User: My target is a bacterial TIGR02450 family Trp-rich protein: MQHTLSPNKLLNSKWTAVSPQKKEKHFMVTSVEFDEEGSVIECIIEALMTKREQSINWRSLKDPKVWKMGWQ
The starting antibody Fv is: VH: EVQLVQSGAEVKKPGESLKISCKGSGYGFTYSLIGWVRQMPGKGLEWMGLIEFEDSSTEYSPSFQGQVTISADKSITTAYLQWSSLKASDTAMYYCARSPIESGVIYDSWGQGTLVTVSS VL: DIVMTQTPLSSPVTLGQPASISCRSSQSLLDYFGDNDLSWLQQRPGQPPRLLIYEASKRASGVPDRFSGSGAGTDFTLKISRVEAEDVGVYYCMQNDVYPITFGGGTKVEIK

Computed backbone of the complex, before any changes:
């Protein structure tokens, strides 16, 4: 089941990697920046276990083969 | 605000192809989701699918997957809905609708509709 | 697919009186962010649909305050506090929680 995704709600959203790498399973979006037109220009996600941050394309969160919504 | 202008009414025969258009204008249009909605005569609304204008990614309703093609041309701010072979059952009003990508699928702007009539 | 069921199918209303339209979804529309992903659309005769309400209760720009939305989970209501002549038309609920996007069957509001 594929959920719709609203970038306005991304900040502090919780995500679970479907195939965890490097013991990183649970993530939180910690930063979202928008331009003046409302487009997302930066999206930072943080692994809870390692505290490692990475910049992602927010659209990648829509792929259900990679991400599940919430900490599962 | 964003405005959507659709191509004019079409009268076609079964088996013919058709491509109808939805031209957008206004501030921030290139960061839109554009959806297509069918309304058969005297009936309710049916979601056909959408395209994310910036990257041309699409989502289709299972009822319309493989039946139509949704596409876009960014250079002229236009989305399209097309059939390779029309059926009489494709007779309907077709609307395009826009959502700002950041808001999700809320369809805050609608085109005027394109009436497609398919008959022998 | 989420099935959206509207009642009544038709709502004849005296001018100036309230109208109430119900929408029920086959599963909860409460998303992971705590919002109910339910919209209401108005379609006047001969016109395209128009967004009235999103996220169950938020009015879209330019929508008069006589329109209000309420509800959560699987049960939602659109209310028109005092029906005016221009409110005649068909009202649809729409869920935008999951693909495919689905609509209710519509409720016709008419003046009696």
């Amino acid at each position: 089941m594929q959920h719709t995704l609203s970038p306005n709600k991304l900040l502090n959203s919780k995500w679970t990697a479907v195939s965890p790498q490097k013991k990183e399973k649970h993530f939180m979006v910690t930063s979202v920046e928008f331009d003046e037109e409302g487009s997302v220009i930066e999206c930072i996600i943080e692994a809870l276990m390692t505290k490692r941050e990475q910049s992602i394309n927010w659209r990648s969160l829509k792929d259900p083969k990679v991400w599940k919504m919430g900490w599962q | 605000e964003v405005q959507l202008v659709q191509s004019g009414a079409e009268v076609k025969k079964p088996g013919e192809s058709l491509k109808i258009s939805c031209k957008g204008s206004g501030y921030g249009f290139t960061y839109s989701l554009i959806g297509w909605v069918r309304q058969m005569p005297g009936k309710g609304l049916e979601w056909m699918g959408l395209i994310e204008f910036e990257d041309s990614s699409t989502e289709y309703s299972p009822s319309f997957q493989g039946q139509v093609t949704i596409s876009a041309d960014k250079s002229i701010t236009t989305a399209y809905l097309q059939w390779s072979s029309l059926k009489a059952s494709d007779t309907a009003m077709y609307y395009c609708a826009r959502s700002p990508i950041e808001s999700g699928v809320i369809y805050d702007s609608w085109g005027q509709g394109t009436l497609v009539t398919v008959s022998s | 697919d989420i099935v959206m069921t509207q009642t009544p199918l038709s709502s004849p209303v005296t001018l100036g009186q309230p109208a109430s339209i119900s929408c029920r979804s086959s599963q909860s529309l409460l998303d992971y962010f705590g919002d109910n992903d339910l919209s209401w659309l108005q379609q006047r005769p001969g016109q395209p649909p128009r967004l009235l309400i999103y996220e169950a209760s938020k009015r879209a720009s330019g929508v008069p305050d006589r329109f209000s939305g309420s509800g959560a989970g699987t049960d939602f209501t659109l209310k028109i506090s005092r029906v005016e002549a221009e409110d005649v038309g068909v009202y649809y609920c729409m869920q935008n929680d999951v693909y495919p996007i689905t609509f209710g069957g519509g409720t016709k509001v008419e003046i009696k």
How does it sit on the target?

Advisor: With each chain numbered sequentially, light-chain CDR3 runs along target M1 to T4, while light-chain D31, D35, D37 and E55 surround target K9. Heavy-chain CDR3 meets target N8 and W58, and acidic heavy-chain CDR2 faces target R59. The structures and every gain or loss in binding are computed, not measured.

User: What does heavy-chain E52→D do?

Advisor: E52 packs against target R59 and forms salt bridges with it and target K62. The modelled interface improves, making this variant the baseline. D52 keeps only the R59 bridge, but heavy-chain E54 now reaches target S39 and R59. The shorter acid may leave its neighbor room.

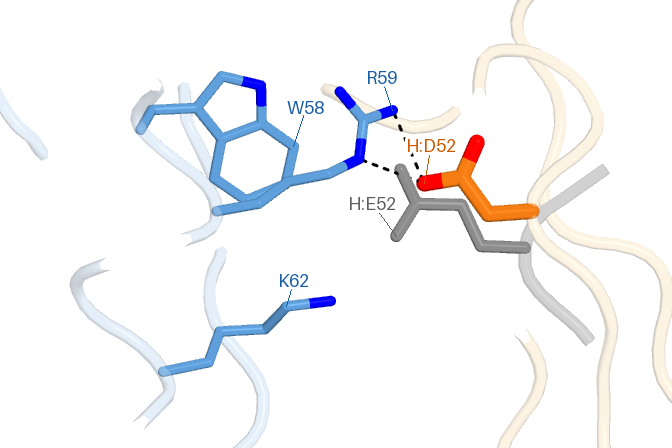
Heavy-chain E52→D beside target W58, R59 and K62, with the old side chain gray, the new one orange and the target blue. Here and below, any dashes link polar atoms that lie close in one sampled model; the text follows the consensus of the predictions, so the two can differ.

User: And light-chain Y32→F with D97→T?

Advisor: Y32 rests on target M69 and G70; D97 hydrogen-bonds to target H3 and pairs backbones with T4. Predicted binding is about the same, so the baseline stays. F32 keeps the packing, and T97 keeps the T4 bond but loses H3. Neither the tyrosine hydroxyl nor the H3 bond seems essential.

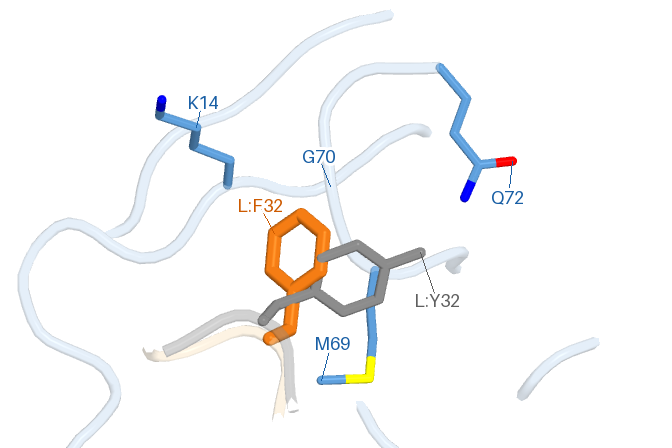
Light-chain Y32→F near target K14, M69, G70 and Q72.

User: What about light-chain D35→W with D97→E?

Advisor: D35 forms a salt bridge with target K9, and D97 bonds to target H3 and T4. The pair is computed to be favorable, and both enter the baseline. W35 lies against target N8 and K9, while E97 trades the H3 bond for another from its backbone to T4. With other acids near K9, a broad ring may be worth more than extra charge, though neither replacement is isolated.

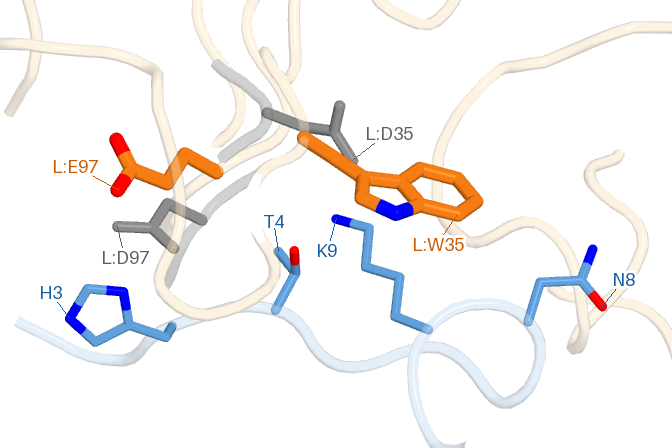
Light-chain D35→W and D97→E with target H3, T4, N8 and K9.

User: Suppose light-chain W35→D comes with E97→L?

Advisor: W35 covers target N8 and K9, and E97 holds target T4 through its backbone. The modelled interface deteriorates sharply. D35 regains the salt bridge; L97 touches target H3 but loses the added T4 bond. Losing the ring and that bond could both contribute.

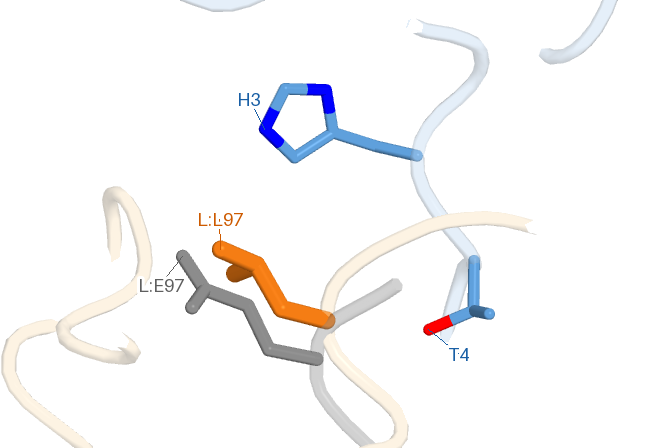
Light-chain E97→L beside target H3 and T4.

User: How about heavy-chain E102→K and Y107→F?

Advisor: E102 touches target P7, N8, F34 and G38, with backbone bonds to N8; Y107 has no lasting contact. These replacements are expected to enhance affinity and are carried forward. K102 retains N8 and F34, and F107 stays off the target. The contacts don't explain the gain, though lysine might suit the acidic target stretch D35 to E37.

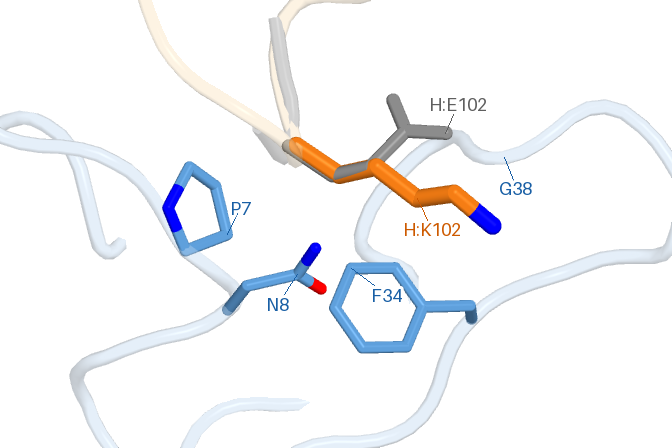
Heavy-chain E102→K among target P7, N8, F34 and G38.

User: What happens with heavy-chain D55→K and light-chain N96→Q?

Advisor: D55 pairs with target R59, and the N96 backbone bonds to target T4. This variant is computed to be strongly unfavorable. It cannot be placed reliably, so its contacts are unknown. Repulsion between lysine and R59 is plausible, but Q96 may share the blame.

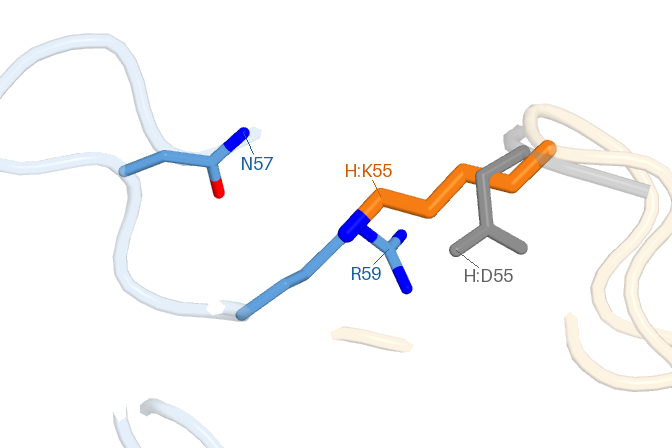
Heavy-chain D55→K laid onto the baseline pose, near target N57 and R59.

User: And heavy-chain Y27→N with light-chain Y99→H?

Advisor: Y27 lies on target E36 and E37, bonding to the E36 backbone; Y99 packs against target Q2 and T4. The pair is expected to reduce affinity. N27 only grazes E37. H99 keeps its backbone bond to Q2 but stops packing there, and heavy-chain E59 and light-chain V98 also lose Q2. A looser hold on the target's N-terminus may be the cost.

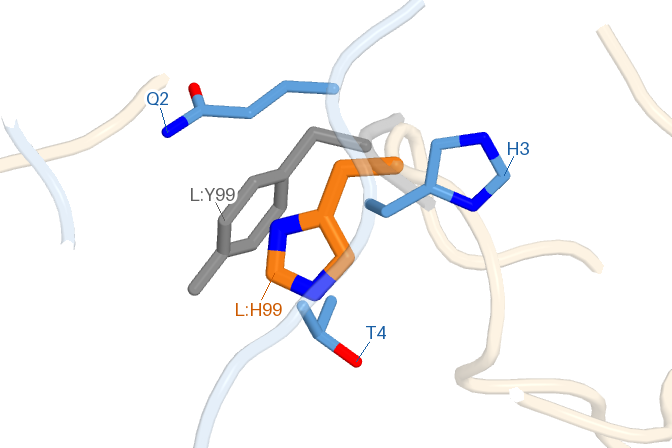
Light-chain Y99→H alongside target Q2, H3 and T4.

User: What of light-chain N96→P with E97→L?

Advisor: Both original residues use their backbones to hold target T4. Here the modelled interface deteriorates greatly, with no dependable bound arrangement. Proline restricts the backbone and may distort this loop, although the leucine could also be responsible.

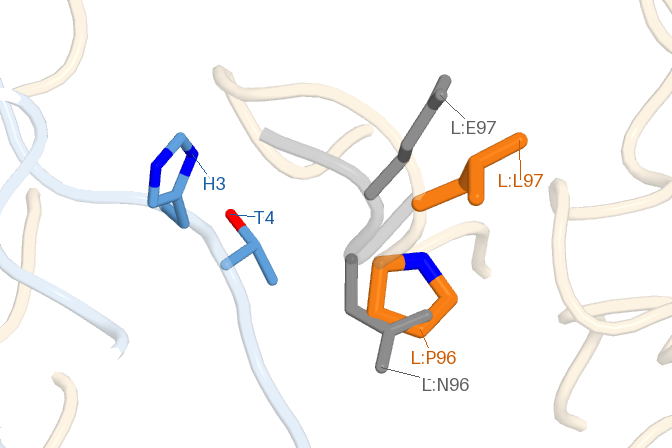
Light-chain N96→P and E97→L with target H3 and T4.

User: How do heavy-chain K102→Q and S103→D fare?

Advisor: K102 contacts target N8 and F34, while S103 just brushes target S6 and N8. Together they are computed to be unfavorable. Q102 keeps the same contacts and D103 adds a hydrogen bond to N8, so contacts don't account for it. A more negative loop may suit this region less well.

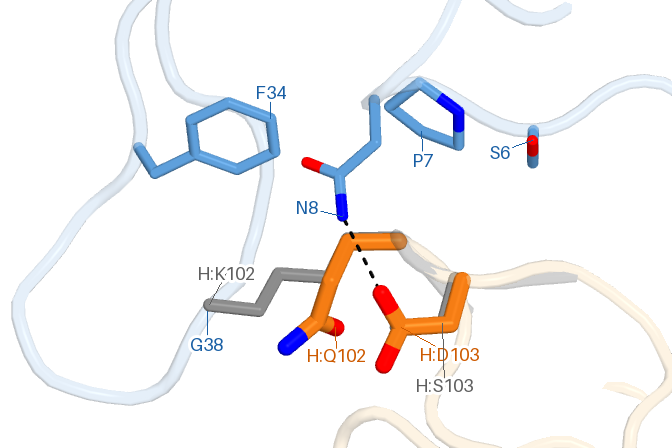
Heavy-chain K102→Q and S103→D near target S6, P7, N8, F34 and G38.

User: What does heavy-chain D55→F do alone?

Advisor: D55 both packs against target R59 and balances its charge. The replacement is expected to reduce affinity substantially. F55 still touches R59, but the salt bridge is gone, as is a light-chain E97 bond to target T4. Packing apparently cannot substitute for the acid.

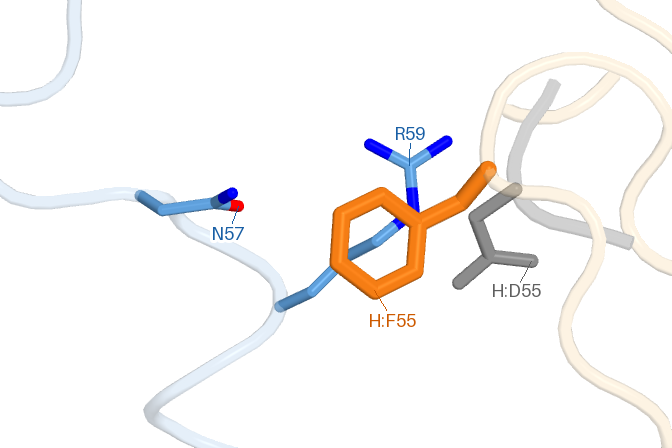
Heavy-chain D55→F beside target N57 and R59.

User: And heavy-chain S103→D with light-chain F33→Y?

Advisor: S103 skims target S6 and N8; F33 nestles among target L5, K9, S13, W15 and M69. The modelled interface deteriorates. D103 again bonds to N8, while Y33 keeps only K9 and S13. A hydroxyl may fit this largely nonpolar patch poorly, though the added acid could also hurt.

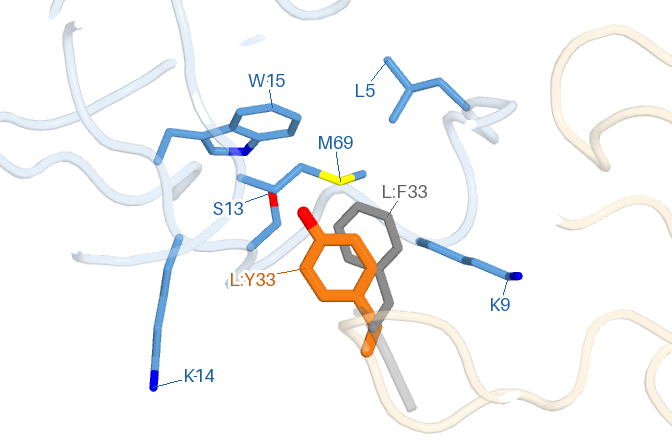
Light-chain F33→Y among target L5, K9, S13, W15 and M69.

User: What if heavy-chain K102→E accompanies light-chain E97→L?

Advisor: K102 meets target N8 and F34, and E97 bonds to target T4. The combination is computed to be highly unfavorable. E102 adds contacts with target S6 and G38, but L97 again gives up a T4 bond while touching H3. Every variant with this leucine fares much worse, which casts suspicion on it without isolating it.

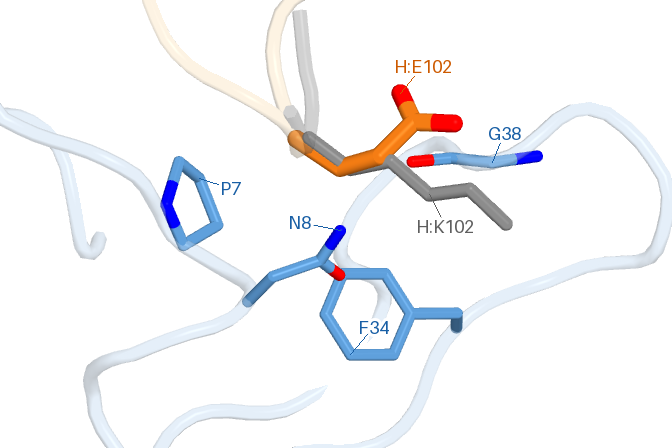
Heavy-chain K102→E near target P7, N8, F34 and G38.

User: How about heavy-chain Y27→A?

Advisor: Y27 covers target E36 and E37. The modelled interface holds roughly steady, and the baseline keeps tyrosine. A27 makes no persistent contact, so the ring seems dispensable. That points toward light-chain Y99→H as the likelier problem in the earlier pair.

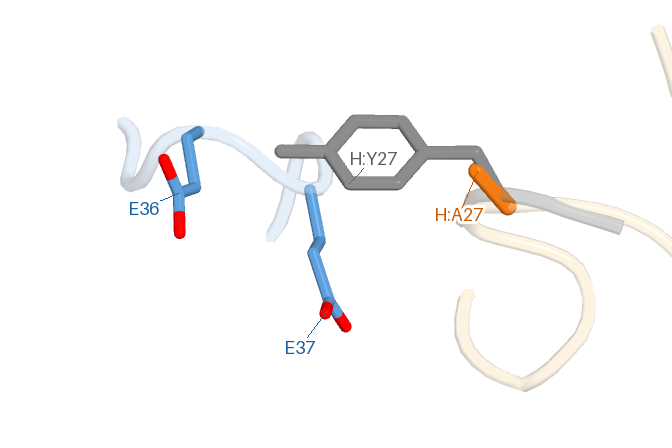
Heavy-chain Y27→A beside target E36 and E37.

User: And light-chain F33→S with W35→E?

Advisor: F33 fills the patch around target L5, W15 and M69, and W35 leans on target K9. This variant is expected to reduce affinity. Both new residues touch only K9. Lost nonpolar packing is a likely cause, though the two effects cannot be separated.

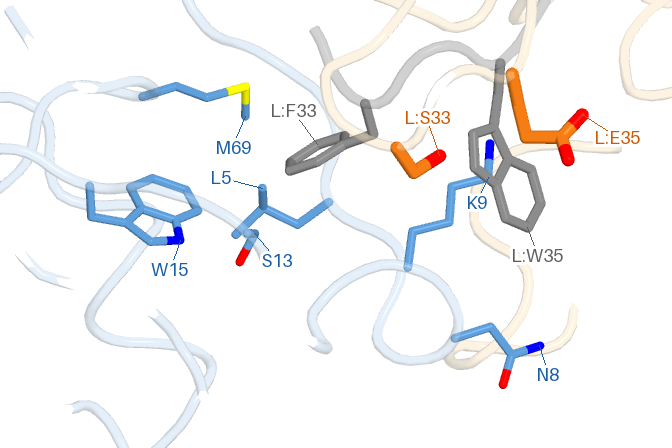
Light-chain F33→S and W35→E with target L5, N8, K9, S13, W15 and M69.

User: What does heavy-chain S103→Y do?

Advisor: S103 scarcely reaches target S6 and N8. The replacement is computed to be about neutral and is not kept. Y103 packs against N8, while heavy-chain K102 loses packing and a hydrogen bond there, suggesting an even trade.

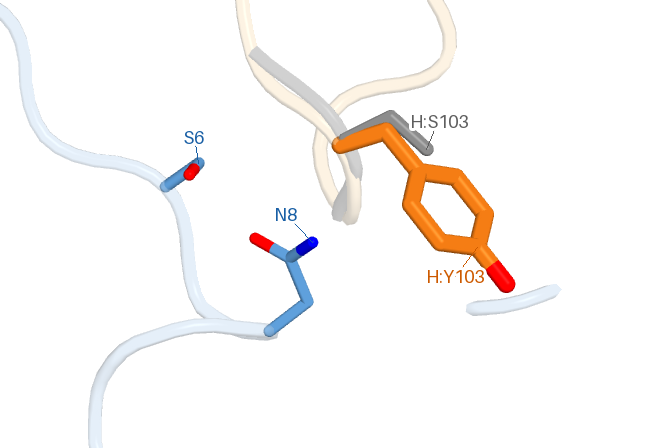
Heavy-chain S103→Y near target S6 and N8.

User: Which design comes out best overall?

Advisor: The one carrying heavy-chain E52→D, E102→K and Y107→F with light-chain D35→W and D97→E. Its interface is confidently modelled and computed to be far more favorable than the start: VH: EVQLVQSGAEVKKPGESLKISCKGSGYGFTYSLIGWVRQMPGKGLEWMGLIDFEDSSTEYSPSFQGQVTISADKSITTAYLQWSSLKASDTAMYYCARSPIKSGVIFDSWGQGTLVTVSS VL: DIVMTQTPLSSPVTLGQPASISCRSSQSLLDYFGWNDLSWLQQRPGQPPRLLIYEASKRASGVPDRFSGSGAGTDFTLKISRVEAEDVGVYYCMQNEVYPITFGGGTKVEIK

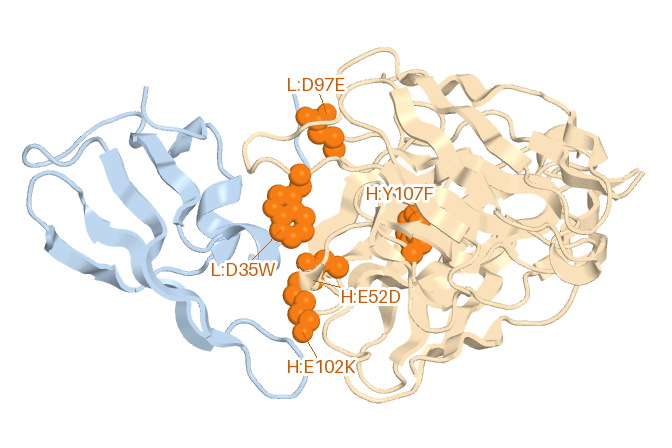
The final complex, with the target pale blue, the binder pale orange and side chains that differ from the start as orange spheres.

User: So what does this target want from a binder?

Advisor: The predictions favor acids around target R59: aspartate at heavy-chain 52 and 55, supported by heavy-chain E54. They favor phenylalanine at light-chain 33 against target L5, W15 and M69, and tryptophan at light-chain 35 over target K9, whose charge is met by light-chain D31 and D37. Light-chain N96, E97 and Y99 hold target Q2 and T4 largely through backbone bonds. Heavy-chain 102 does likewise at target N8, with lysine the apparent preference, while heavy-chain 27 can lose its ring at little predicted cost.

The predictions argue most directly against removing the acid at heavy-chain 55. With less certainty, because these came in pairs, they disfavor a more negative heavy-chain 102 and 103, polar groups at light-chain 33, and, in light-chain CDR3, proline or glutamine at 96, leucine at 97 and histidine at 99.